# Nanobody substitutions against the ATP synthase epsilon chain

The target was the ATP synthase epsilon chain from Planctomycetota.

Target sequence: MAESKNTFKCTIISPSGKLFDALAVNVNFIAHDGSVGVMAHHMPMLCELGIGIMEIQLPHSDIGESQKKYALIDGGFALIHSNMVNIIANDAVSGWDLKKEKFEILIDSNNKKIKELPESSGIRLRLIKKNTLLQKLLASS

Starting nanobody, numbered sequentially along the chain: QVQLVETGGGLVQPGGSLRLSCTASGFTDGEDITTWYRQAPGKQRELVAVIFKFYGMTNYTDSVRGRFTISRDNTKNMVYLQMNSLKPEDTAVYYCNVPNPDSWGQGTQVTVSS

Co-folded model of the target and the binder:
Amino acid sequence: MAESKNTFKCTIISPSGKLFDALAVNVNFIAHDGSVGVMAHHMPMLCELGIGIMEIQLPHSDIGESQKKYALIDGGFALIHSNMVNIIANDAVSGWDLKKEKFEILIDSNNKKIKELPESSGIRLRLIKKNTLLQKLLASS
Amino acid sequence: QVQLVETGGGLVQPGGSLRLSCTASGFTDGEDITTWYRQAPGKQRELVAVIFKFYGMTNYTDSVRGRFTISRDNTKNMVYLQMNSLKPEDTAVYYCNVPNPDSWGQGTQVTVSS
């Protein structure tokens, strides 16, 4: 409970369950129209999410180092209120507890869908971007 | 700890309406966010609608926007999903969820078929 003045509760929930529920000192996520950074005691806000990598900065550990965690967020919304950030995602992939094989399965599944879609499809373009972000997320783990 | 129960599912014809209810017990007045999800046969569970206790904030996935309305009754600690103009593609098990603590109901089946 040290430094509760500088922390807020952050949650990430998706259809597959809760991916994250812990204190943070800073988060950055991709809203529909740009990047959003949130620190403790931010004013109330509701924004629509785009697709991108969310960065979560954890409070300092007992050894004095802070840690960062990353997750891919693909749509949904972010609600900031009462010193909390709640991410309600259409899809989310953690960067901290999945193995390389799981990322490859996700990427391959998206590639199969990409092959079935017209080249000009917005859904196809989003899946291509999602795979690029999945590769970046894997590299950061 | 929070226990959630969904009710109000059933069989309805296309164009019809249903009202789902999510009742929470064991943790009163603390549920700021309630979300409805659905899972159709052979598909992954997907977001449908969300309501935030304060500021009248709601949001919906595009496939239901304009047809579904999420609302809450703070005095009864209940959240509703009014589903109008139902389509066969709305057939699914509908679940409510609260994130803190992360709790899910058992689901209620909605079937839209002629």

All structures and effects described here come from computed predictions, not measurements.

## The CDR1 and CDR2 loops

In trial 1, the binder carrying Asp32Ser in CDR1 and Asn59Leu in CDR2 showed lower predicted affinity than its parent, the starting design. Neither could be placed reliably on the target, so no contacts explained the loss.

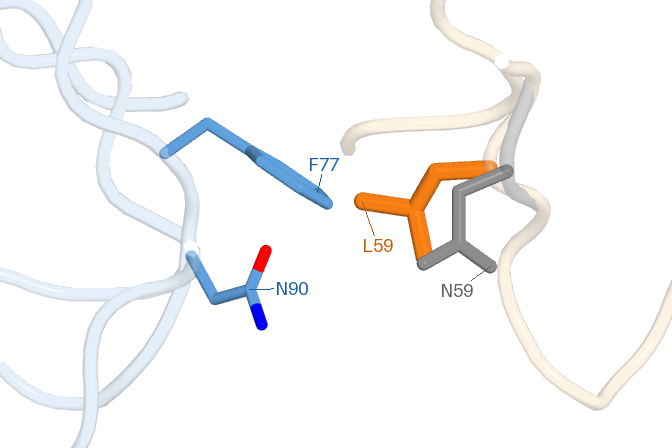
Asn59Leu near target Phe77 and Asn90, with the parent overlaid on the variant's pose, the old side chain gray, the new one orange and target residues blue. Here and below, any dashes link polar atoms that lie close in one sampled model; the discussion ignores those that don't recur across predictions.

Tyr55His, tried in CDR2 in trial 2, probably impaired binding. It put in a smaller, more polar ring, but with both poses uncertain the cause stayed unclear.

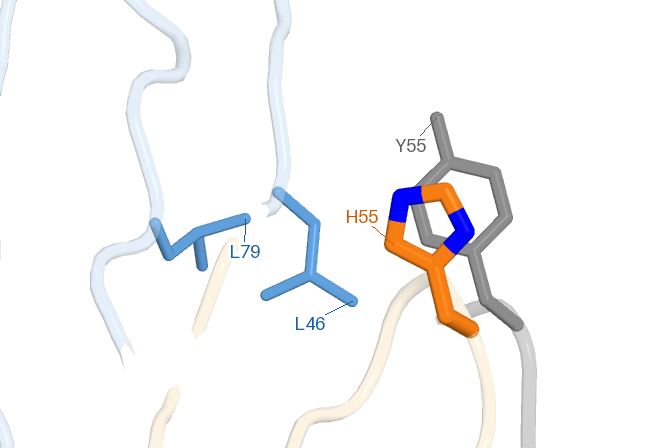
Tyr55His near target Leu46 and Leu79, with the parent overlaid on the variant's pose.

Trial 3 introduced Asp32Gly, and the result was an improvement in predicted binding. The binder now settled into a defined pose, although Gly32 itself made no consistent contact with the target. Glycine may have let CDR1 adopt a backbone shape that positioned its neighbours better. This variant became the parent.

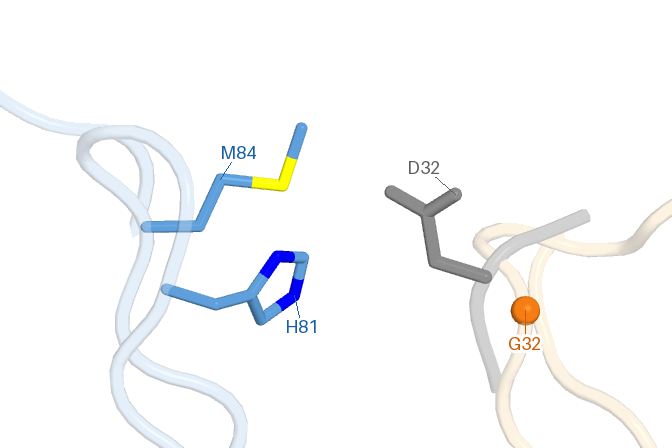
Asp32Gly beside target His81 and Met84.

## CDR1 facing the target's strands

As for Ile33Leu in trial 4, the binder ended up binding worse in the model. Ile33 had rested against target Leu79 and Asn86, whereas the leucine variant had no dependable pose. The two side chains are equally large and similarly hydrophobic, so the fit probably depended on shape.

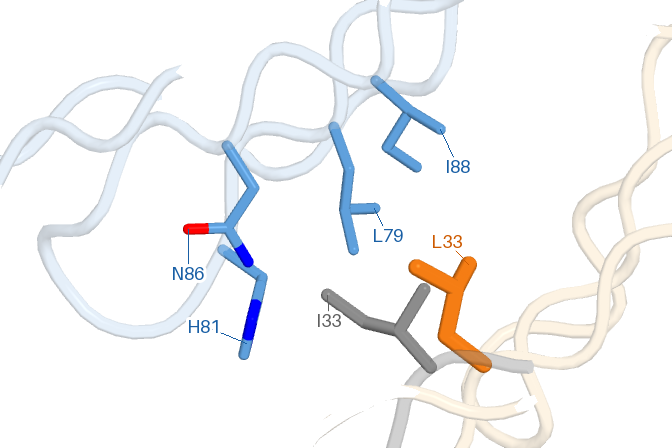
Ile33Leu among target Leu79, His81, Asn86 and Ile88.

In trial 5, Thr35Ser with Thr58Ile appeared to compromise predicted binding. Thr35 in CDR1 had grazed target Ile88, and Thr58 in CDR2 had grazed target Leu46, but the variant's placement was uncertain. Serine lacks threonine's methyl group and may have thinned an already slight contact, though the two substitutions were not separated.

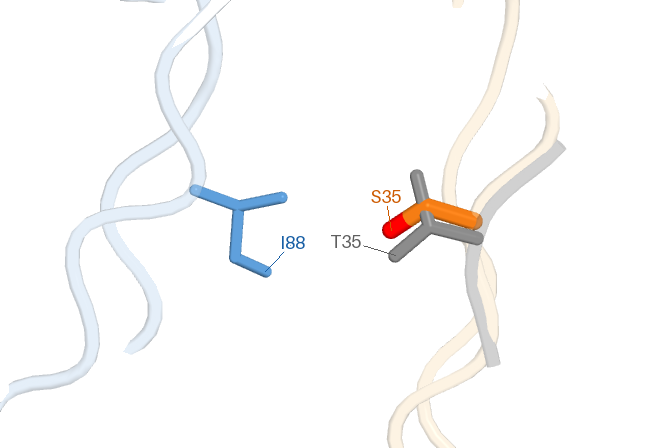
Thr35Ser next to target Ile88.

## CDR2 and its neighbouring loops

Introduced together in trial 6, Phe52Arg and Tyr55Phe gave a predicted affinity that was greatly reduced. Phe52 had lain against target Leu79 and His81, and Tyr55 against target Pro44, and that pose was no longer supported. Putting a charge against a leucine was a plausible cost, but the loss of the tyrosine hydroxyl could also have contributed.

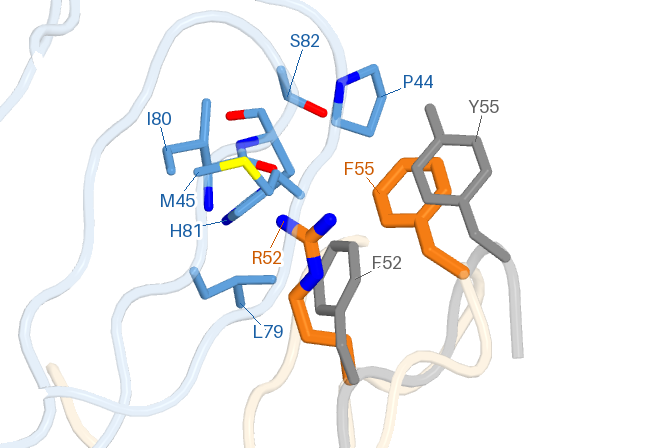
Phe52Arg and Tyr55Phe overlaid on the parent's pose, near target Pro44, Met45, Leu79 and His81.

Compared with the parent, the trial 7 binder carrying Met57Val and, in CDR3, Asn100Glu showed a loss of predicted affinity. Met57 had stretched across target Pro44, Met45 and Leu46, while Asn100 had only brushed target Lys18. The variant had no clear pose. Valine may have been too short, and any attraction between glutamate and the lysine brought no net gain.

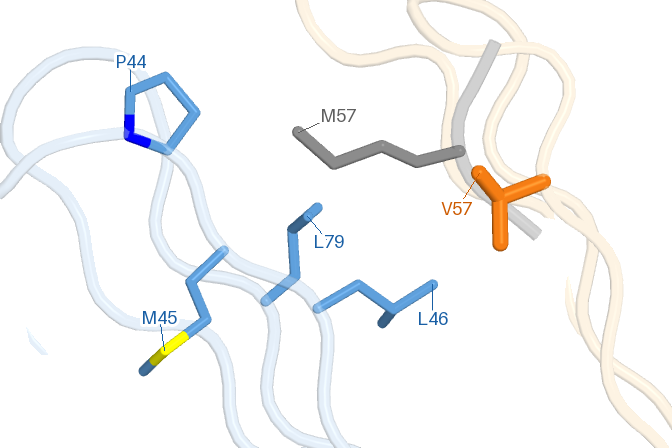
Met57Val near target Pro44, Met45, Leu46 and Leu79.

Met57Leu alone, in trial 8, probably weakened binding. The pose that had laid Met57 along target Pro44 to Leu46 again became uncertain. Since leucine kept the hydrophobic character, this stretch seemed to suit methionine's long, flexible, unbranched chain.

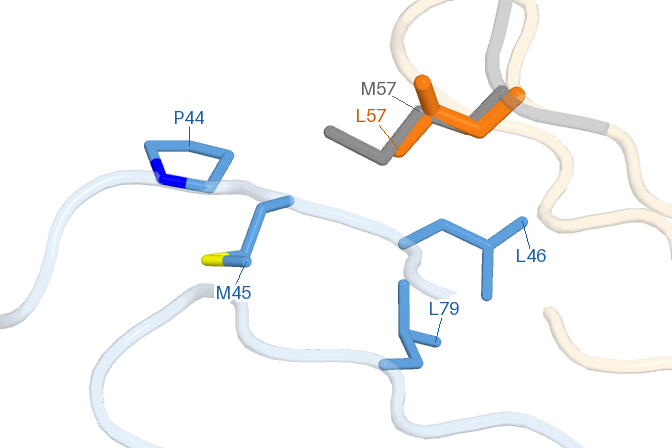
Met57Leu near target Pro44, Met45, Leu46 and Leu79.

With Ile33Val in CDR1, trial 9 produced a decline in predicted binding. Valine kept isoleucine's branching but lacked one carbon, and the model could no longer seat the binder reliably. Together with the leucine result, this suggested that packing against target Leu79 and Asn86 relied on both the length and the shape of isoleucine.

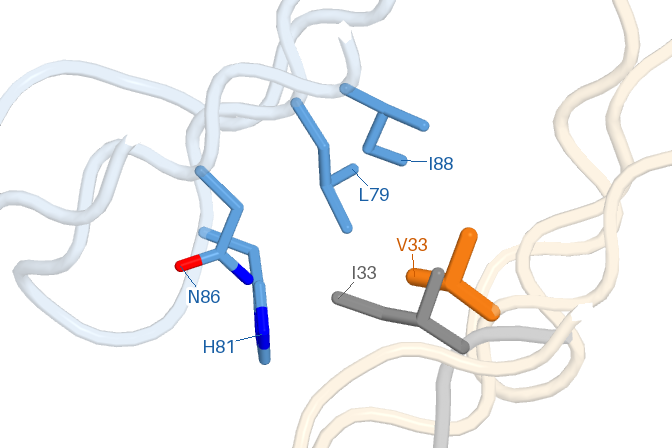
Ile33Val among target Leu79, His81, Asn86 and Ile88.

After Asn59Tyr in trial 10, the binder was predicted to bind less well. Asn59 had nestled against target Leu46 and Phe77, and the tyrosine variant lacked a settled pose. The ring may have been too bulky for that space.

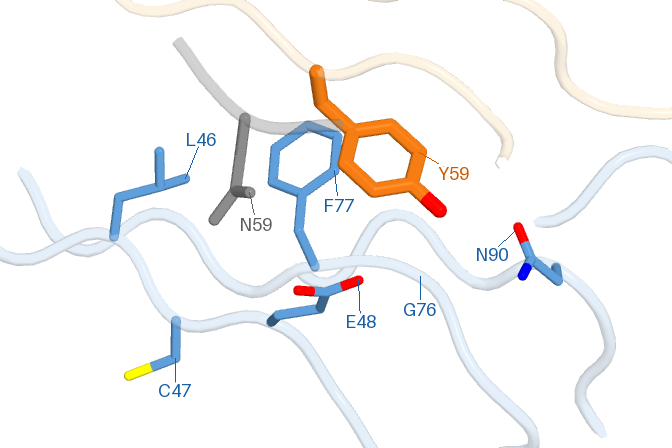
Asn59Tyr near target Leu46, Glu48 and Phe77.

In trial 11, Phe52Ser appeared to reduce modelled affinity. It removed the ring that had covered target Leu79 and His81, and the pose became unreliable. Like the earlier pair containing arginine, this was consistent with a preference for a large nonpolar side chain here.

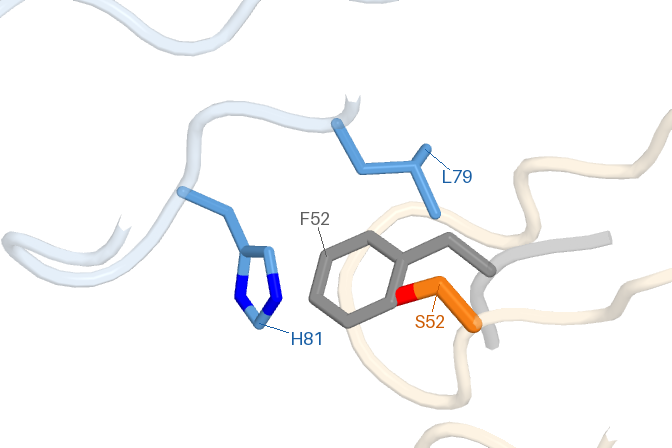
Phe52Ser facing target Leu79 and His81.

## Around the target's Ile88

Made together in trial 12, Thr35Leu and Phe54Gly gave a predicted affinity that was greatly improved. Where Thr35 had only skimmed target Ile88, Leu35 packed against it. Position 54 in CDR2 made no lasting contact as either residue. Elsewhere, binder Asp62 gained a backbone hydrogen bond with target Glu48, and binder Ile33 lost touch with target Asn86.

Fuller hydrophobic burial of target Ile88 was a likely explanation, but glycine could also have helped by relaxing CDR2. Both substitutions were carried forward.

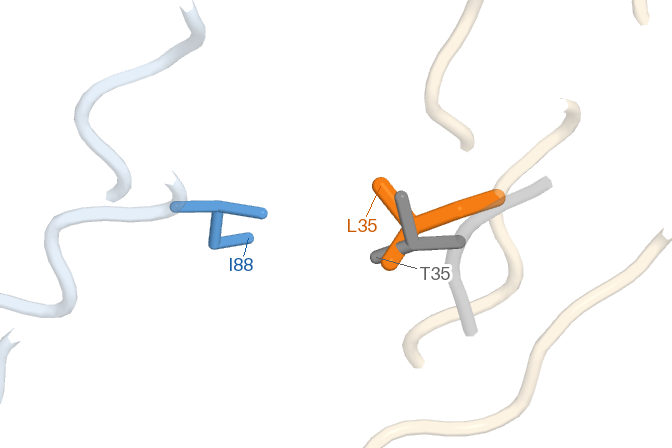
Thr35Leu next to target Ile88.

Relative to this new parent, the trial 13 binder carrying Pro99Leu in CDR3 showed a large gain in predicted affinity. Pro99 had contacted target Ile13 alone, while Leu99 kept that contact and also reached target Ile88. The longer side chain probably joined Leu35 in a continuous hydrophobic cluster over the two isoleucines. This variant became the parent.

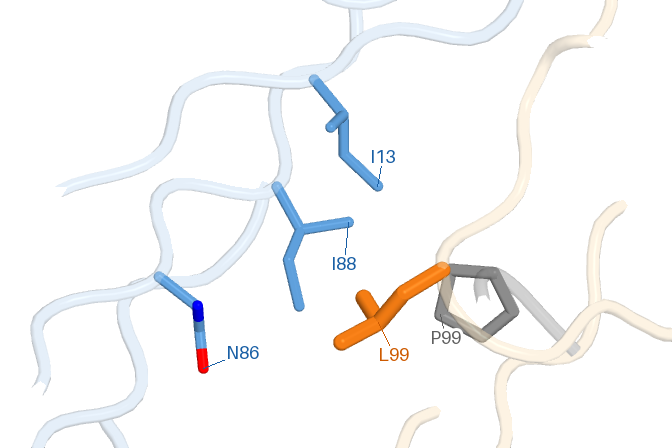
Pro99Leu near target Ile13, Asn86 and Ile88.

## CDR2 along the target's Pro44 to Glu48

Asn59Leu, made alone in trial 14, probably impaired binding severely. In the parent, Asn59 hydrogen-bonded to the backbone of target Leu46 and packed against target Leu46 and Phe77. Leu59 kept only the Phe77 contact, and the binder shifted.

Binder Ile33, Phe52 and Tyr55 picked up contacts with target Asn86, Leu46 and Leu79, respectively. In the framework, however, Tyr37 left target Pro15, and Leu47 lost both its packing on target Gly76 and its backbone hydrogen bond with target Asn90. The asparagine's hydrogen bond, which leucine's side chain cannot make, seemed to have held the binder in register.

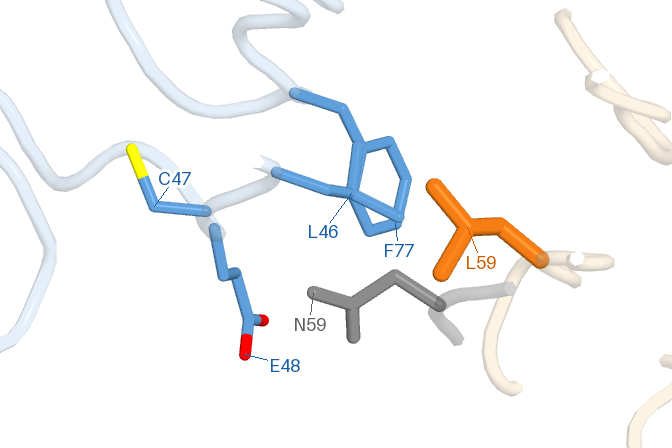
Asn59Leu near target Leu46, Cys47, Glu48 and Phe77.

Trial 15 introduced Asn59Asp, and a steep decline in predicted binding followed. Asp59 still packed against target Leu46 and Phe77, but its hydrogen bond went to the backbone of target Glu48 instead of Leu46. Aspartate matches asparagine in size, yet lacks the amide donor and would bring a negative charge near that glutamate. With leucine and tyrosine also disfavored, the site appeared to need a compact, neutral amide.

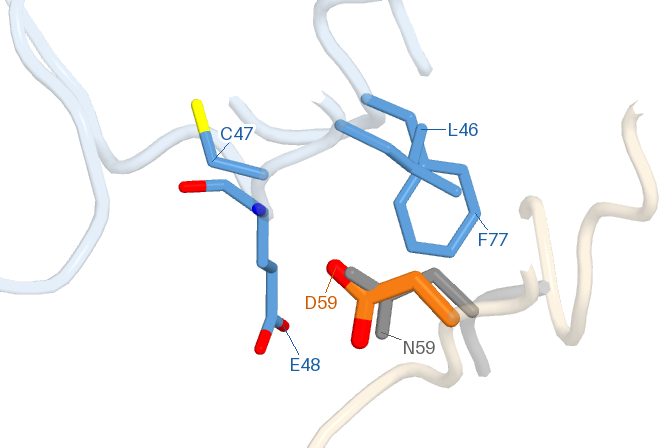
Asn59Asp near target Leu46, Cys47, Glu48 and Phe77.

As for Gly54Pro with Thr58Ile in trial 16, the binder ended up with about the same predicted affinity. Position 54 still had no stable contact, and Ile58 touched target Leu46 as lightly as threonine had. Binder Met57 regained contact with target Pro44, while binder Ile33 and Leu47 stopped packing against target Leu79 and Asn90, respectively. Both substituted positions seemed peripheral, and the parent was retained.

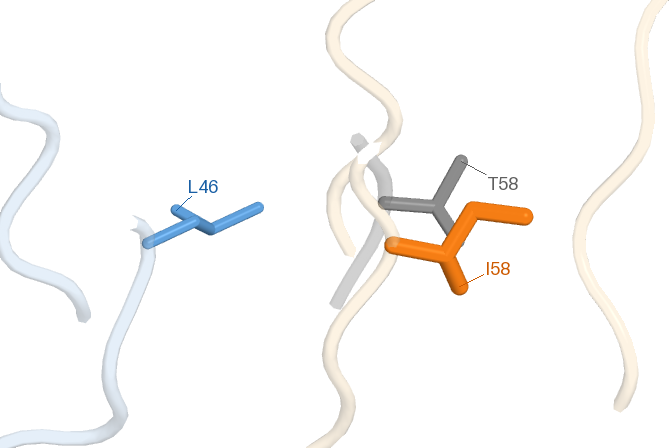
Thr58Ile next to target Leu46.

In trial 17, Tyr55Glu with Met57Leu appeared to compromise predicted binding heavily. Glu55 still met target Pro44, and Leu57 still met target Met45 and Leu46, so the contacts did not explain the drop. Leucine had already been disfavored alone at 57, and a carboxylate may have suited the target's proline less than an aromatic ring did.

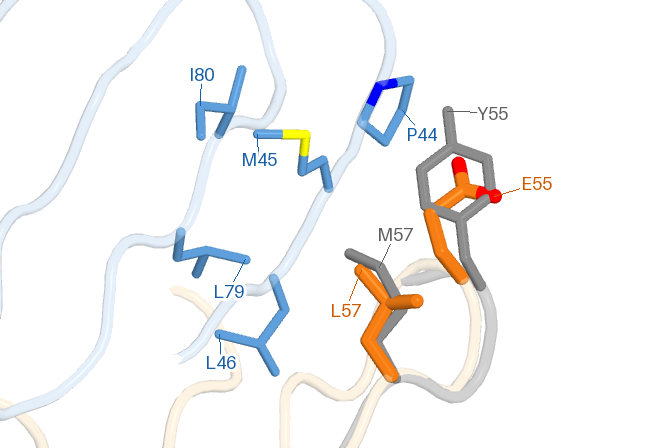
Tyr55Glu and Met57Leu near target Pro44, Met45, Leu46 and Leu79.

## What the target wants from a binder

The best design came from trial 13 and carried Asp32Gly, Thr35Leu, Phe54Gly and Pro99Leu. It had a confidently modelled interface and was predicted to bind far better than the starting nanobody.

Final sequence: QVQLVETGGGLVQPGGSLRLSCTASGFTDGEGITLWYRQAPGKQRELVAVIFKGYGMTNYTDSVRGRFTISRDNTKNMVYLQMNSLKPEDTAVYYCNVLNPDSWGQGTQVTVSS

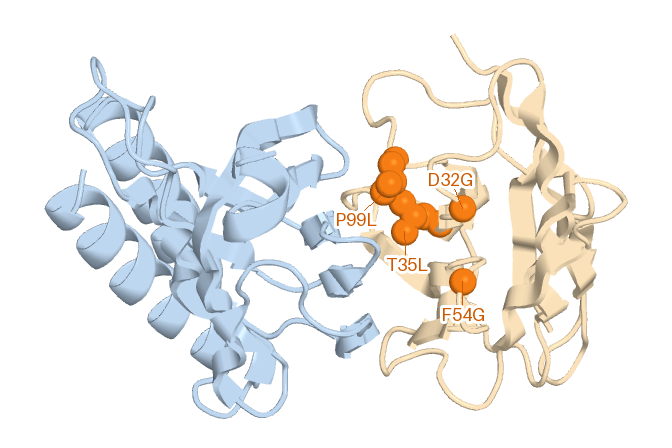
The whole final complex, with the target pale blue, the binder pale orange and side chains that differ from the start as orange spheres.

The predictions favored close hydrophobic coverage of the target's strands. On the binder, that meant leucine at 99 over target Ile13 and Ile88, and probably leucine at 35 beside it. They also favored Ile33 against target Leu79, Phe52 against target Leu79 and His81, Tyr55 on target Pro44, and a flexible Met57 along target Met45 and Leu46. The key polar residue was binder Asn59, bonded to the backbone of target Leu46. Glycine was preferred to aspartate at 32, while 54 and 58 tolerated a paired change.

The framework also contributed in the model, though it was never varied. Binder Tyr37, Arg45 and Trp104 surrounded target Pro15, binder Leu47 lay against target Gly76, Phe77, Ile88 and Asn90, and binder Arg65 formed a salt bridge with target Glu48, which also had the like-charged binder Asp62 close by.

The predictions argued against swapping Ile33 or Met57 even for similar hydrophobic residues, putting polar or charged side chains at 52 or 55, and giving up the amide at 59.